User: The target is the Ig-like V-type domain of mouse myelin protein zero-like protein 2.

Target sequence: VEIYTSGALEAVNGTDVRLKCTFSSFAPVGDALTVTWNFRPRDGGREQFVFYYHMDPFRPMSGRFKDRVVWDGNPERYDVSILLWKLQFDDNGTYTCQVKNPPDVDGLVGTIRLS

Starting minibinder sequence: SKERRILIMRLLGLKSSIKDLEKTYEMLKAAIEDGDSDEGIKRAMKAFRIALKQFKKDLNKVIEEIKKQ

Folding the sequences together gives this model.
């Protein structure tokens, strides 16, 4: 899977931002497709869960991203983007987008640096 | 051989579904440890059950491929 993201993105606290992630795959999109979004803070620290998709969207139910992540993708159109609502100062850092579409499961994650 | 290459592809798919099963297990564990609402725990459980179903499917593909060879 090849993943396409914006690279770097600047946004204003209190606004909403779209974390764009699109992909291409040699295989047709099917029920086995999975999407994972993770966040790594700029100041270091452990990677944090942001979003998961497998047949259904699964947004965070606790932590800093609770109730602020919205599925905006359509995998049949090769789009697995999410919205992040009400940006906070501590949301700055690196967001990664990983798409697996079996049997096409290899490839680099997509990266967005948000500041 | 072609047969061996197919089996390797099946194993890669199985490895991927194993990682998804582990990820969804961690989501469920976190939901329980963080004291998420009943709905939050049910959603995490759903993610885990979906991953489990896919794992079973991928495991069966490997088993059937081995039987062919």
């Amino acid at each position: 899977v090849e993943i396409y993201t914006s690279g770097a993105l600047e946004a204003v606290n209190g606004t909403d931002v779209r974390l764009k992630c699109t992909f291409s795959s040699f295989a047709p999109v099917g029920d086995a497709l999975t999407v994972t979004w993770n966040f790594r803070p700029r100041d270091g620290g452990r990677e944090q869960f942001v979003f998961y998709y497998h047949m259904d969207p699964f947004r965070p139910m606790s932590g800093r991203f609770k109730d602020r992540v919205v599925w905006d993708g359509n995998p049949e159109r090769y789009d697995v983007s999410i919205l992040l609502w009400k940006l906070q100062f501590d949301d700055n850092g690196t967001y990664t987008c990983q798409v697996k579409n079996p049997p096409d499961v290899d490839g680099l994650v997509g990266t967005i640096r948000l500041s | 051989s072609k047969e061996r290459r197919i089996l390797i592809m099946r194993l890669l798919g199985l490895k991927s579904s194993i990682k998804d099963l582990e990820k969804t297990y961690e989501m469920l564990k976190a939901a329980i440890e963080d004291g998420d609402s009943d709905e939050g725990i049910k959603r995490a459980m759903k993610a885990f059950r979906i991953a489990l179903k896919q794992f079973k499917k991928d495991l069966n593909k490997v088993i059937e491929e081995i039987k062919k060879q």

Model: All structures and outcomes here are computed rather than measured, with each effect judged at the predicted binding interface.

User: With the starting binder as the baseline, what do the swaps p.Asp20Pro and p.Asp36Ala do together?

Model: Binder Asp20, in helix 1, touches target Thr34 and forms a salt bridge with target Lys100, while Asp36, in the binder's loop, rests against target Met61. Predicted binding is much weaker, and no reliable pose emerges. Proline removes the charge and probably distorts the helix, though this mutant does not separate the swaps.

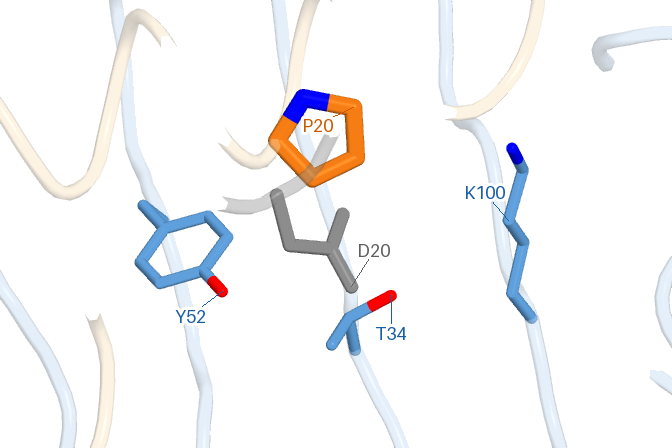
The p.Asp20Pro swap is shown with the old side chain in gray, the new one in orange, and target Thr34, Tyr52 and Lys100 in blue. Only one of the repeated predictions is pictured each time, with dashes for its possible hydrogen bonds; the description keeps to bonds found in a majority of the models.

User: What about p.Leu12Phe?

Model: Binder Leu12, in helix 1, only grazes target Val105. Predicted affinity is far lower, and the binder cannot be placed with confidence. A rigid aromatic ring may fit poorly here.

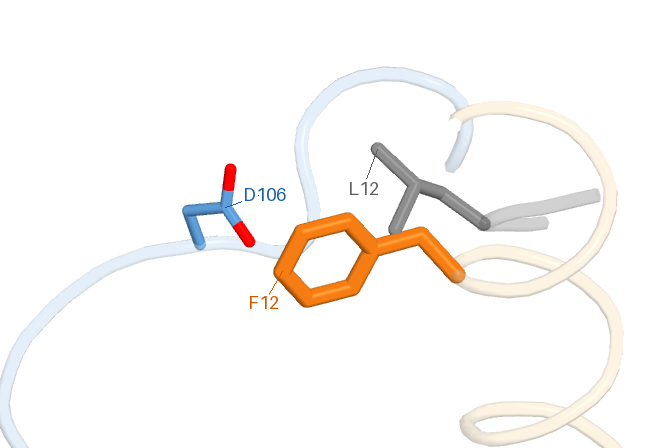
The p.Leu12Phe swap is shown with target Asp106.

User: How does p.Lys23Ser fare?

Model: Binder Lys23, in helix 1, lies against target Thr36 and Tyr52. The predicted effect is strongly negative, leaving the pose uncertain. Lysine's long hydrocarbon stem probably covers these strand residues in a way that little serine cannot.

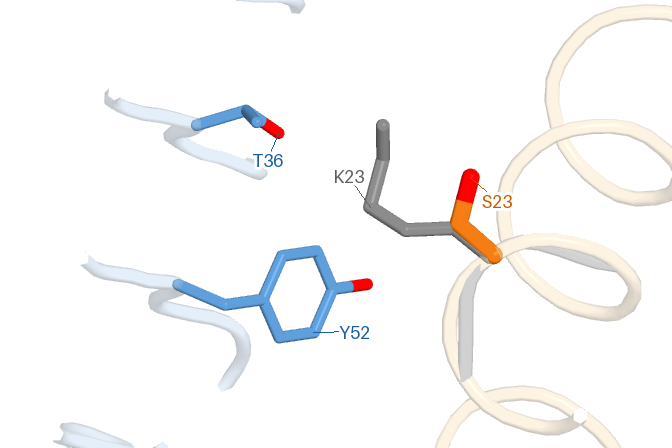
The p.Lys23Ser mutant is laid onto the baseline pose beside target Thr36 and Tyr52.

User: And p.Arg43Trp with p.Lys46His?

Model: Both residues, in the binder's helix 2, form salt bridges with target Asp56 and touch target Phe58. Arg43 also hydrogen-bonds to the backbone of target Pro57. Predicted binding is greatly reduced, with no dependable pose. The rings probably cannot reproduce the reach and charge of the old side chains, but their separate effects are unknown.

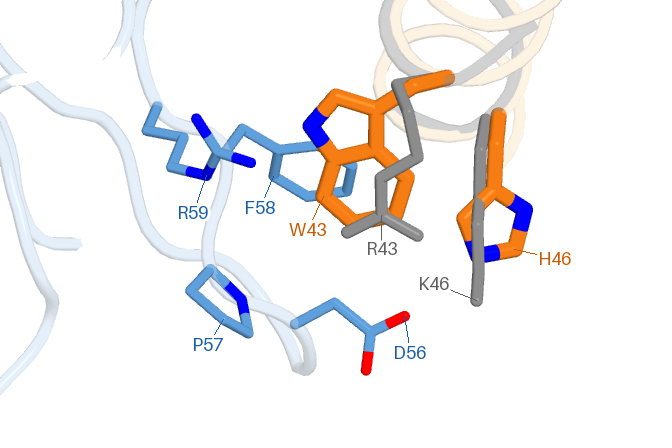
The p.Arg43Trp and p.Lys46His swaps are overlaid on the baseline pose with target Asp56, Pro57, Phe58 and Arg59.

User: What happens with p.Asp36Asn and p.Arg43Lys?

Model: Binder Asp36 touches target Met61, and binder Arg43 engages target Asp56, Pro57 and Phe58. Predicted affinity is lower. Asn36 keeps its contact, but Lys43 loses the salt bridge and hydrogen bond and only brushes Phe58. Binder Met27 and Asp34 gain packing against target Phe58 and Ser62, respectively. The losses suggest that arginine's broad, hydrogen-bonding tip matters beyond its charge, although that swap is not isolated.

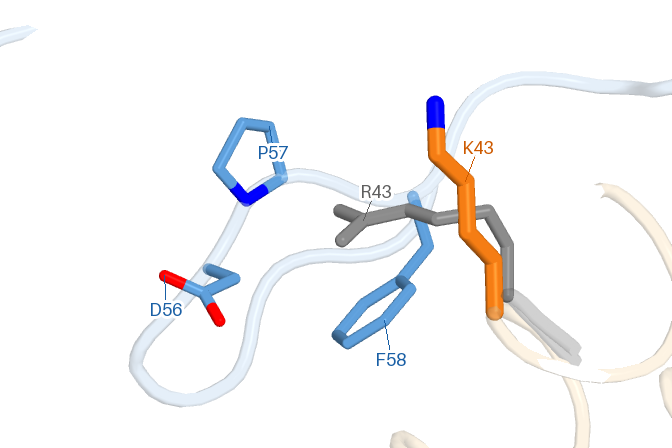
The p.Arg43Lys swap appears with target Asp56, Pro57 and Phe58.

User: What about p.Leu12Phe with p.Ile50Glu?

Model: Binder Leu12 skims target Val105, while binder Ile50, in helix 2, sits against target His54, Met55 and Phe58. Predicted binding is far weaker, and the pose is unresolved. A charge may be unwelcome in that largely nonpolar patch, but p.Leu12Phe alone already gives a large loss, so the cost of glutamate is unclear.

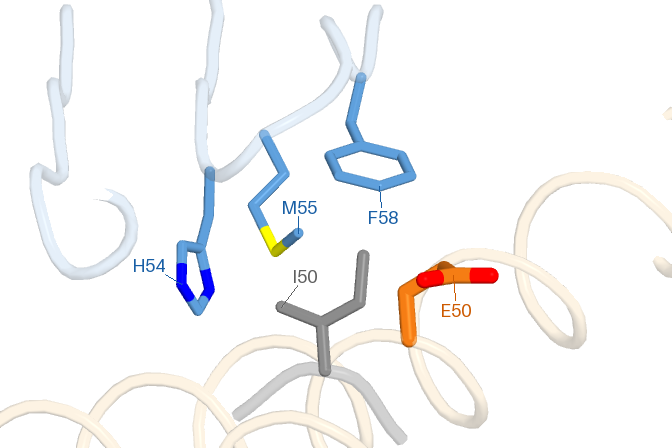
The p.Ile50Glu swap is shown with target His54, Met55 and Phe58.

User: What does p.Ser16Tyr do?

Model: Binder Ser16, in helix 1, hydrogen-bonds to target Lys100 and touches target Val105. This mutant has a strongly negative predicted effect and no trustworthy pose. The helix probably runs too close to the target here to accommodate tyrosine.

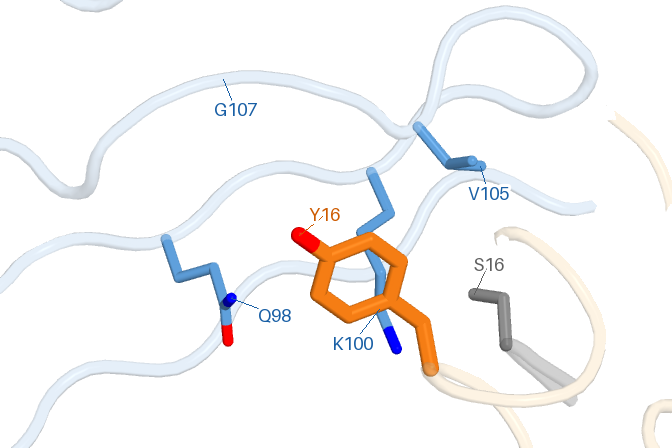
The p.Ser16Tyr swap appears with target Gln98, Lys100, Val105 and Gly107.

User: How about p.Lys23Ile with p.Ala47Ile?

Model: Binder Lys23 covers target Thr36 and Tyr52, and binder Ala47, in helix 2, meets target Phe58. Predicted affinity is much lower, with no convincing placement of the binder. A branched side chain at position 47 may crowd Phe58, but this mutant alone cannot show which swap is responsible.

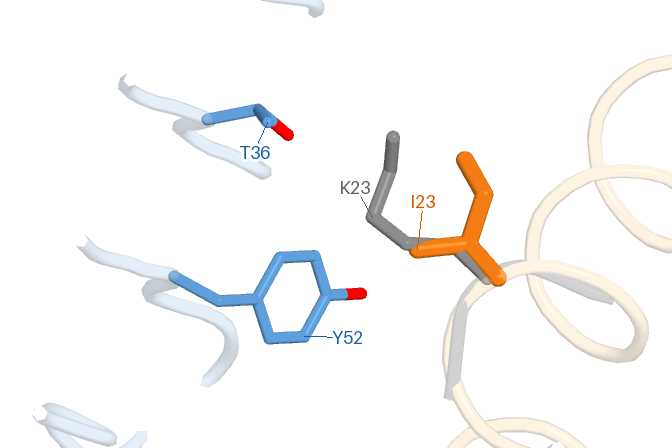
The p.Lys23Ile swap is laid onto the baseline pose beside target Thr36 and Tyr52.

User: And p.Lys46Ser by itself?

Model: Binder Lys46 pairs with target Asp56 and leans on target Phe58. Predicted binding is sharply reduced, and the complex is too uncertain to assign contacts. Serine lacks both the charge and the long nonpolar stem, so either loss could matter.

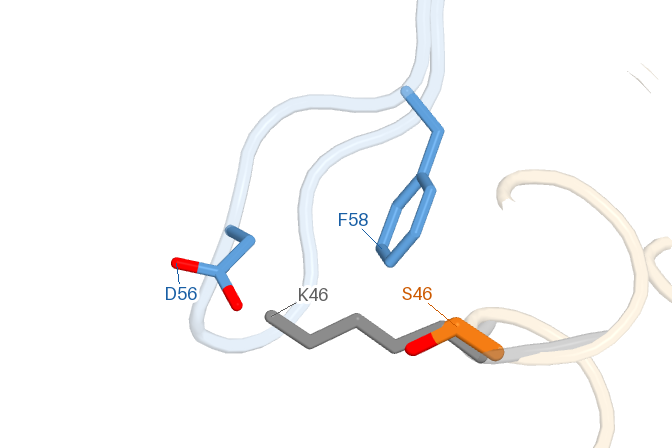
The p.Lys46Ser swap is shown with target Asp56 and Phe58.

User: What comes of p.Gly40Leu with p.Ala47Leu?

Model: In the binder's helix 2, Gly40 just reaches target Met61 and Ala47 touches target Phe58. Predicted binding is much weaker, again without a reliable pose. Both mutants that enlarge Ala47 fare badly, which suggests limited room there, though each includes another swap.

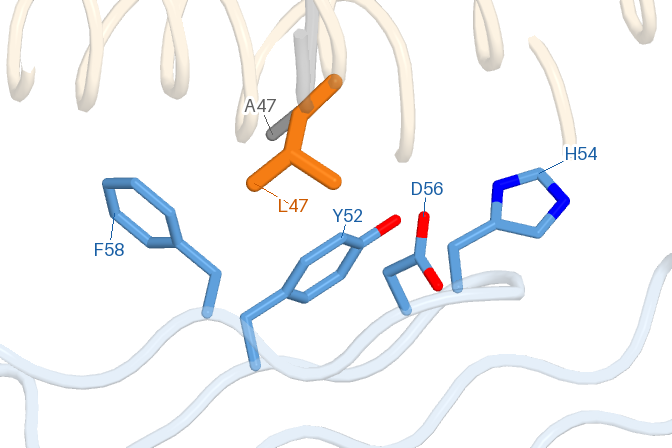
The p.Ala47Leu swap appears with target Tyr52, His54, Asp56 and Phe58.

User: What about p.Lys19Glu with p.Asp36Ala?

Model: Binder Lys19, in helix 1, makes only glancing contact with target Lys100, and binder Asp36 rests on target Met61. Predicted affinity is far higher than for the starting binder, so this mutant becomes the baseline with both swaps.

Glu19 forms a salt bridge with Lys100, while Ala36 hardly reaches Met61. Binder Ser16 gains a backbone hydrogen bond with Lys100, binder Asp20 hydrogen-bonds to target Thr34, and binder Asp34 settles against target Ser62. Turning charge repulsion into attraction is a plausible reason, though a contribution from Ala36 cannot be excluded.

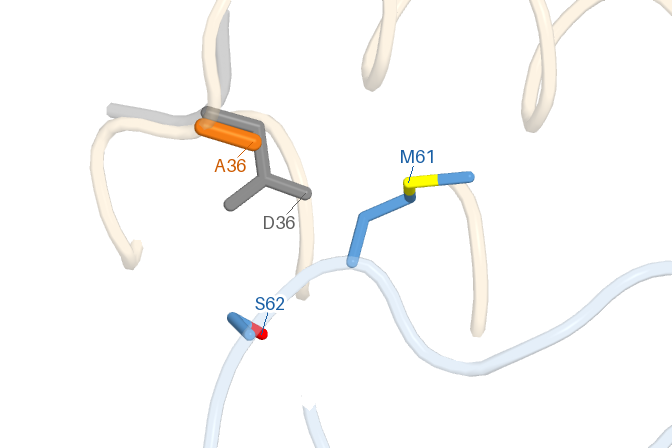
The p.Asp36Ala swap is shown with target Met61 and Ser62.

User: On that baseline, what does p.Glu19Gln do?

Model: Binder Glu19 holds the salt bridge to target Lys100. Predicted binding is essentially unchanged, and the baseline keeps glutamate. Gln19 hydrogen-bonds to the same lysine, suggesting that a neutral polar partner serves about as well as a negative one.

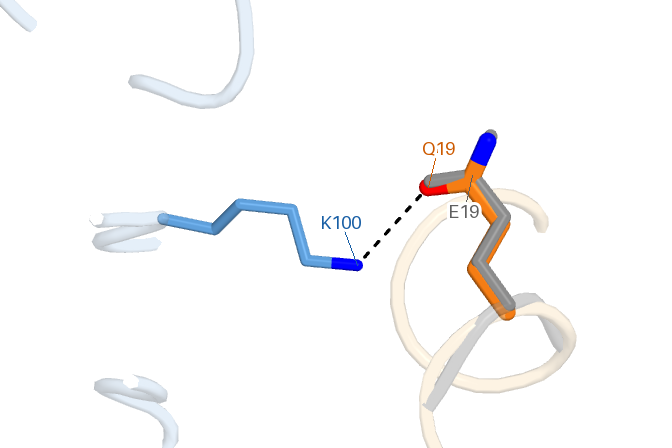
The p.Glu19Gln swap appears beside target Lys100.

User: And p.Lys23Glu with p.Lys46Gly?

Model: Binder Lys23 contacts target Thr36 and Tyr52, while binder Lys46 contacts target Asp56 and Phe58. The predicted effect is strongly negative, with no settled pose. Glutamate may cover the strand surface poorly, and glycine removes a side chain and may loosen helix 2. Either could account for the loss.

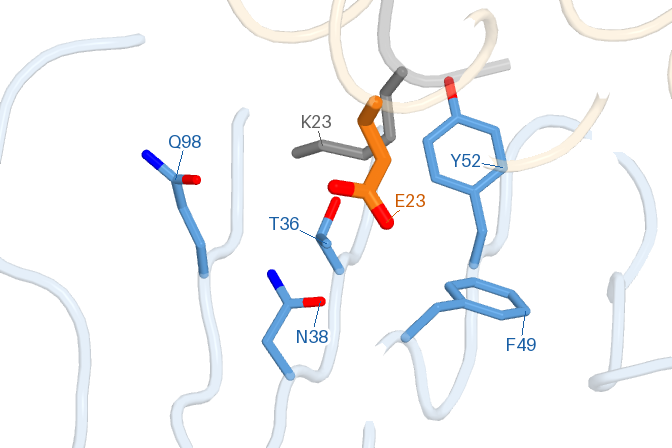
The p.Lys23Glu swap is shown with target Thr36, Asn38, Phe49, Tyr52 and Gln98.

User: How does p.Leu12Met with p.Lys23Ile fare?

Model: Binder Leu12 only brushes target Val105, and binder Lys23 lies across target Thr36 and Tyr52. Predicted binding is stronger, and both swaps enter the baseline.

Met12 now nestles against Val105, and Ile23 retains the lysine's partners. Binder Ser16 and Met27 gain packing against target Lys100 and Phe58, respectively, while binder Ile50 loses target Met55. Flexible methionine may fit where phenylalanine does not, and position 23 seems to need nonpolar bulk more than charge, but neither swap can take sole credit. The earlier loss with p.Lys23Ile now points more toward its companion, p.Ala47Ile, although the baseline differs.

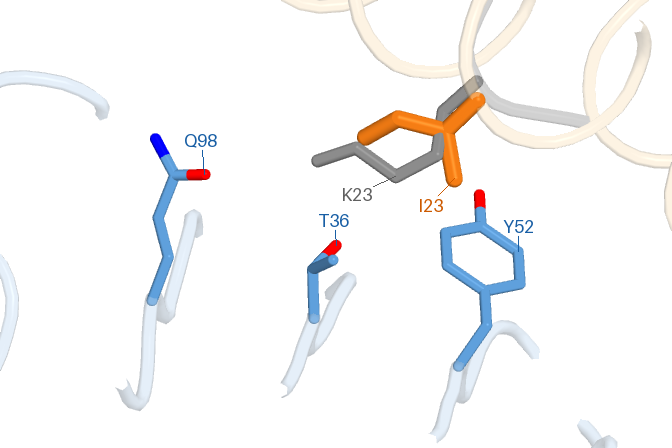
The p.Lys23Ile swap appears with target Thr36, Tyr52 and Gln98.

User: What happens with p.Ser16Asp and p.Ile50Leu?

Model: Binder Ser16 hydrogen-bonds to target Lys100 and touches both it and target Val105. Binder Ile50 meets target His54 and Phe58. Predicted affinity is much lower.

Asp16 keeps the backbone hydrogen bond and packing with Lys100, but loses the other hydrogen bond and Val105. Leu50 retains only His54. Binder Arg43 loses its salt bridge to target Asp56, and binder Met9 leaves target Pro103. New packing of binder Met12, Asp20 and Ala47 against target Asp106, Lys100 and Tyr52, respectively, does not compensate. Such scattered changes suggest that one or both swaps shift how the binder sits.

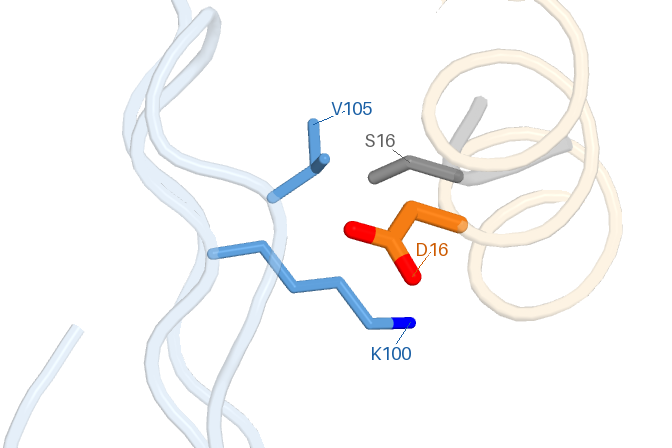
The p.Ser16Asp swap is shown with target Lys100 and Val105.

User: What about p.Gly13Val?

Model: Binder Gly13, in helix 1, has no consistent contact with the target. Predicted binding is improved, and Val13 joins the baseline. It rests against target Pro103, while binder Ser16 loses its packing with target Lys100. Valine probably fills empty space beside the nonpolar proline ring, and replacing glycine may also steady the helix.

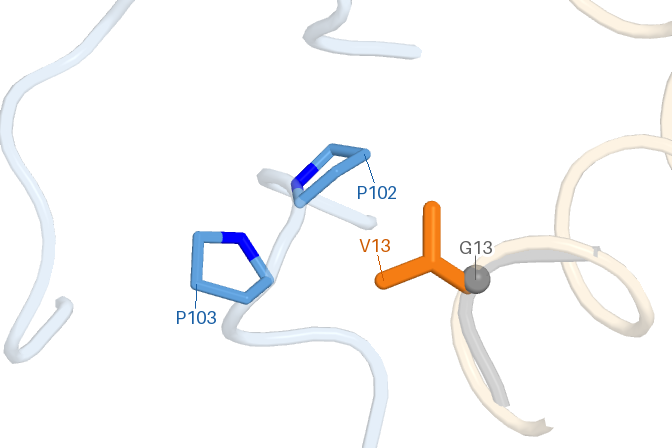
The p.Gly13Val swap appears with target Pro102 and Pro103.

User: And p.Lys46Leu?

Model: Binder Lys46 forms a salt bridge with target Asp56 and touches target Phe58. The predicted effect is about neutral, so the baseline keeps lysine. Leu46 gives up the salt bridge but stays against Phe58, and binder Arg43 gains contact with target Met61. Given the large loss with serine on the starting binder, covering Phe58 probably matters more here than charge.

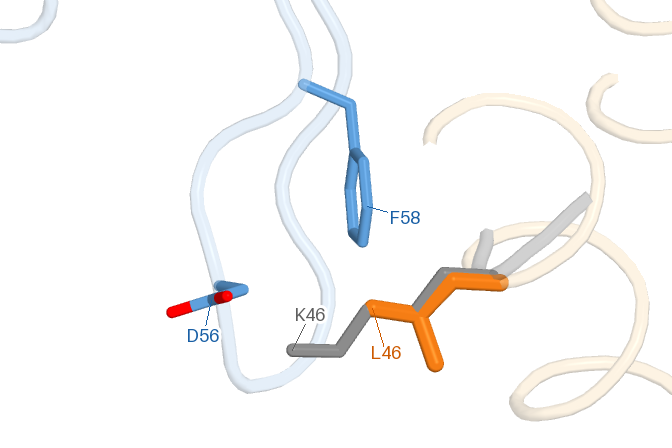
The p.Lys46Leu swap is shown with target Asp56 and Phe58.

User: Which design is best overall?

Model: The best carries p.Leu12Met, p.Gly13Val, p.Lys19Glu, p.Lys23Ile and p.Asp36Ala. Its predicted affinity is far higher than the starting binder's, and its interface is modelled with confidence.

Its sequence is: SKERRILIMRLMVLKSSIEDLEITYEMLKAAIEDGASDEGIKRAMKAFRIALKQFKKDLNKVIEEIKKQ

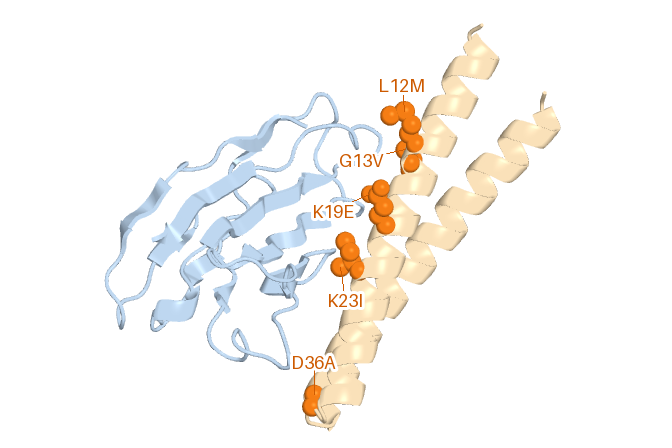
The whole final complex is shown with the target in pale blue, the binder in pale orange, and side chains that differ from the start as orange spheres.

User: What does this target want from a binder?

Model: Along binder helix 1, the predictions favor nonpolar packing on either side of a polar center. Met9 and Val13 cover target Pro103, and flexible Met12 meets target Val105. Further along, Ile23, Thr24 and Met27 cover the surface around target Tyr52. Between these patches, target Lys100 is met by a small Ser16, an acidic Asp20, and glutamate or glutamine at binder position 19.

Along binder helix 2, the predictions favor surrounding target Phe58 with arginine at 43, which also pairs with target Asp56, lysine or leucine at 46, alanine at 47 and isoleucine at 50.

They disfavor aromatic bulk at binder positions 12 and 16, and shrinking 23 or 46 to serine. With less certainty, because the swaps come in pairs, they also argue against aspartate at 16, lysine at 19, proline at 20, glutamate at 23, enlarging Ala47, and replacing Arg43 or Ile50.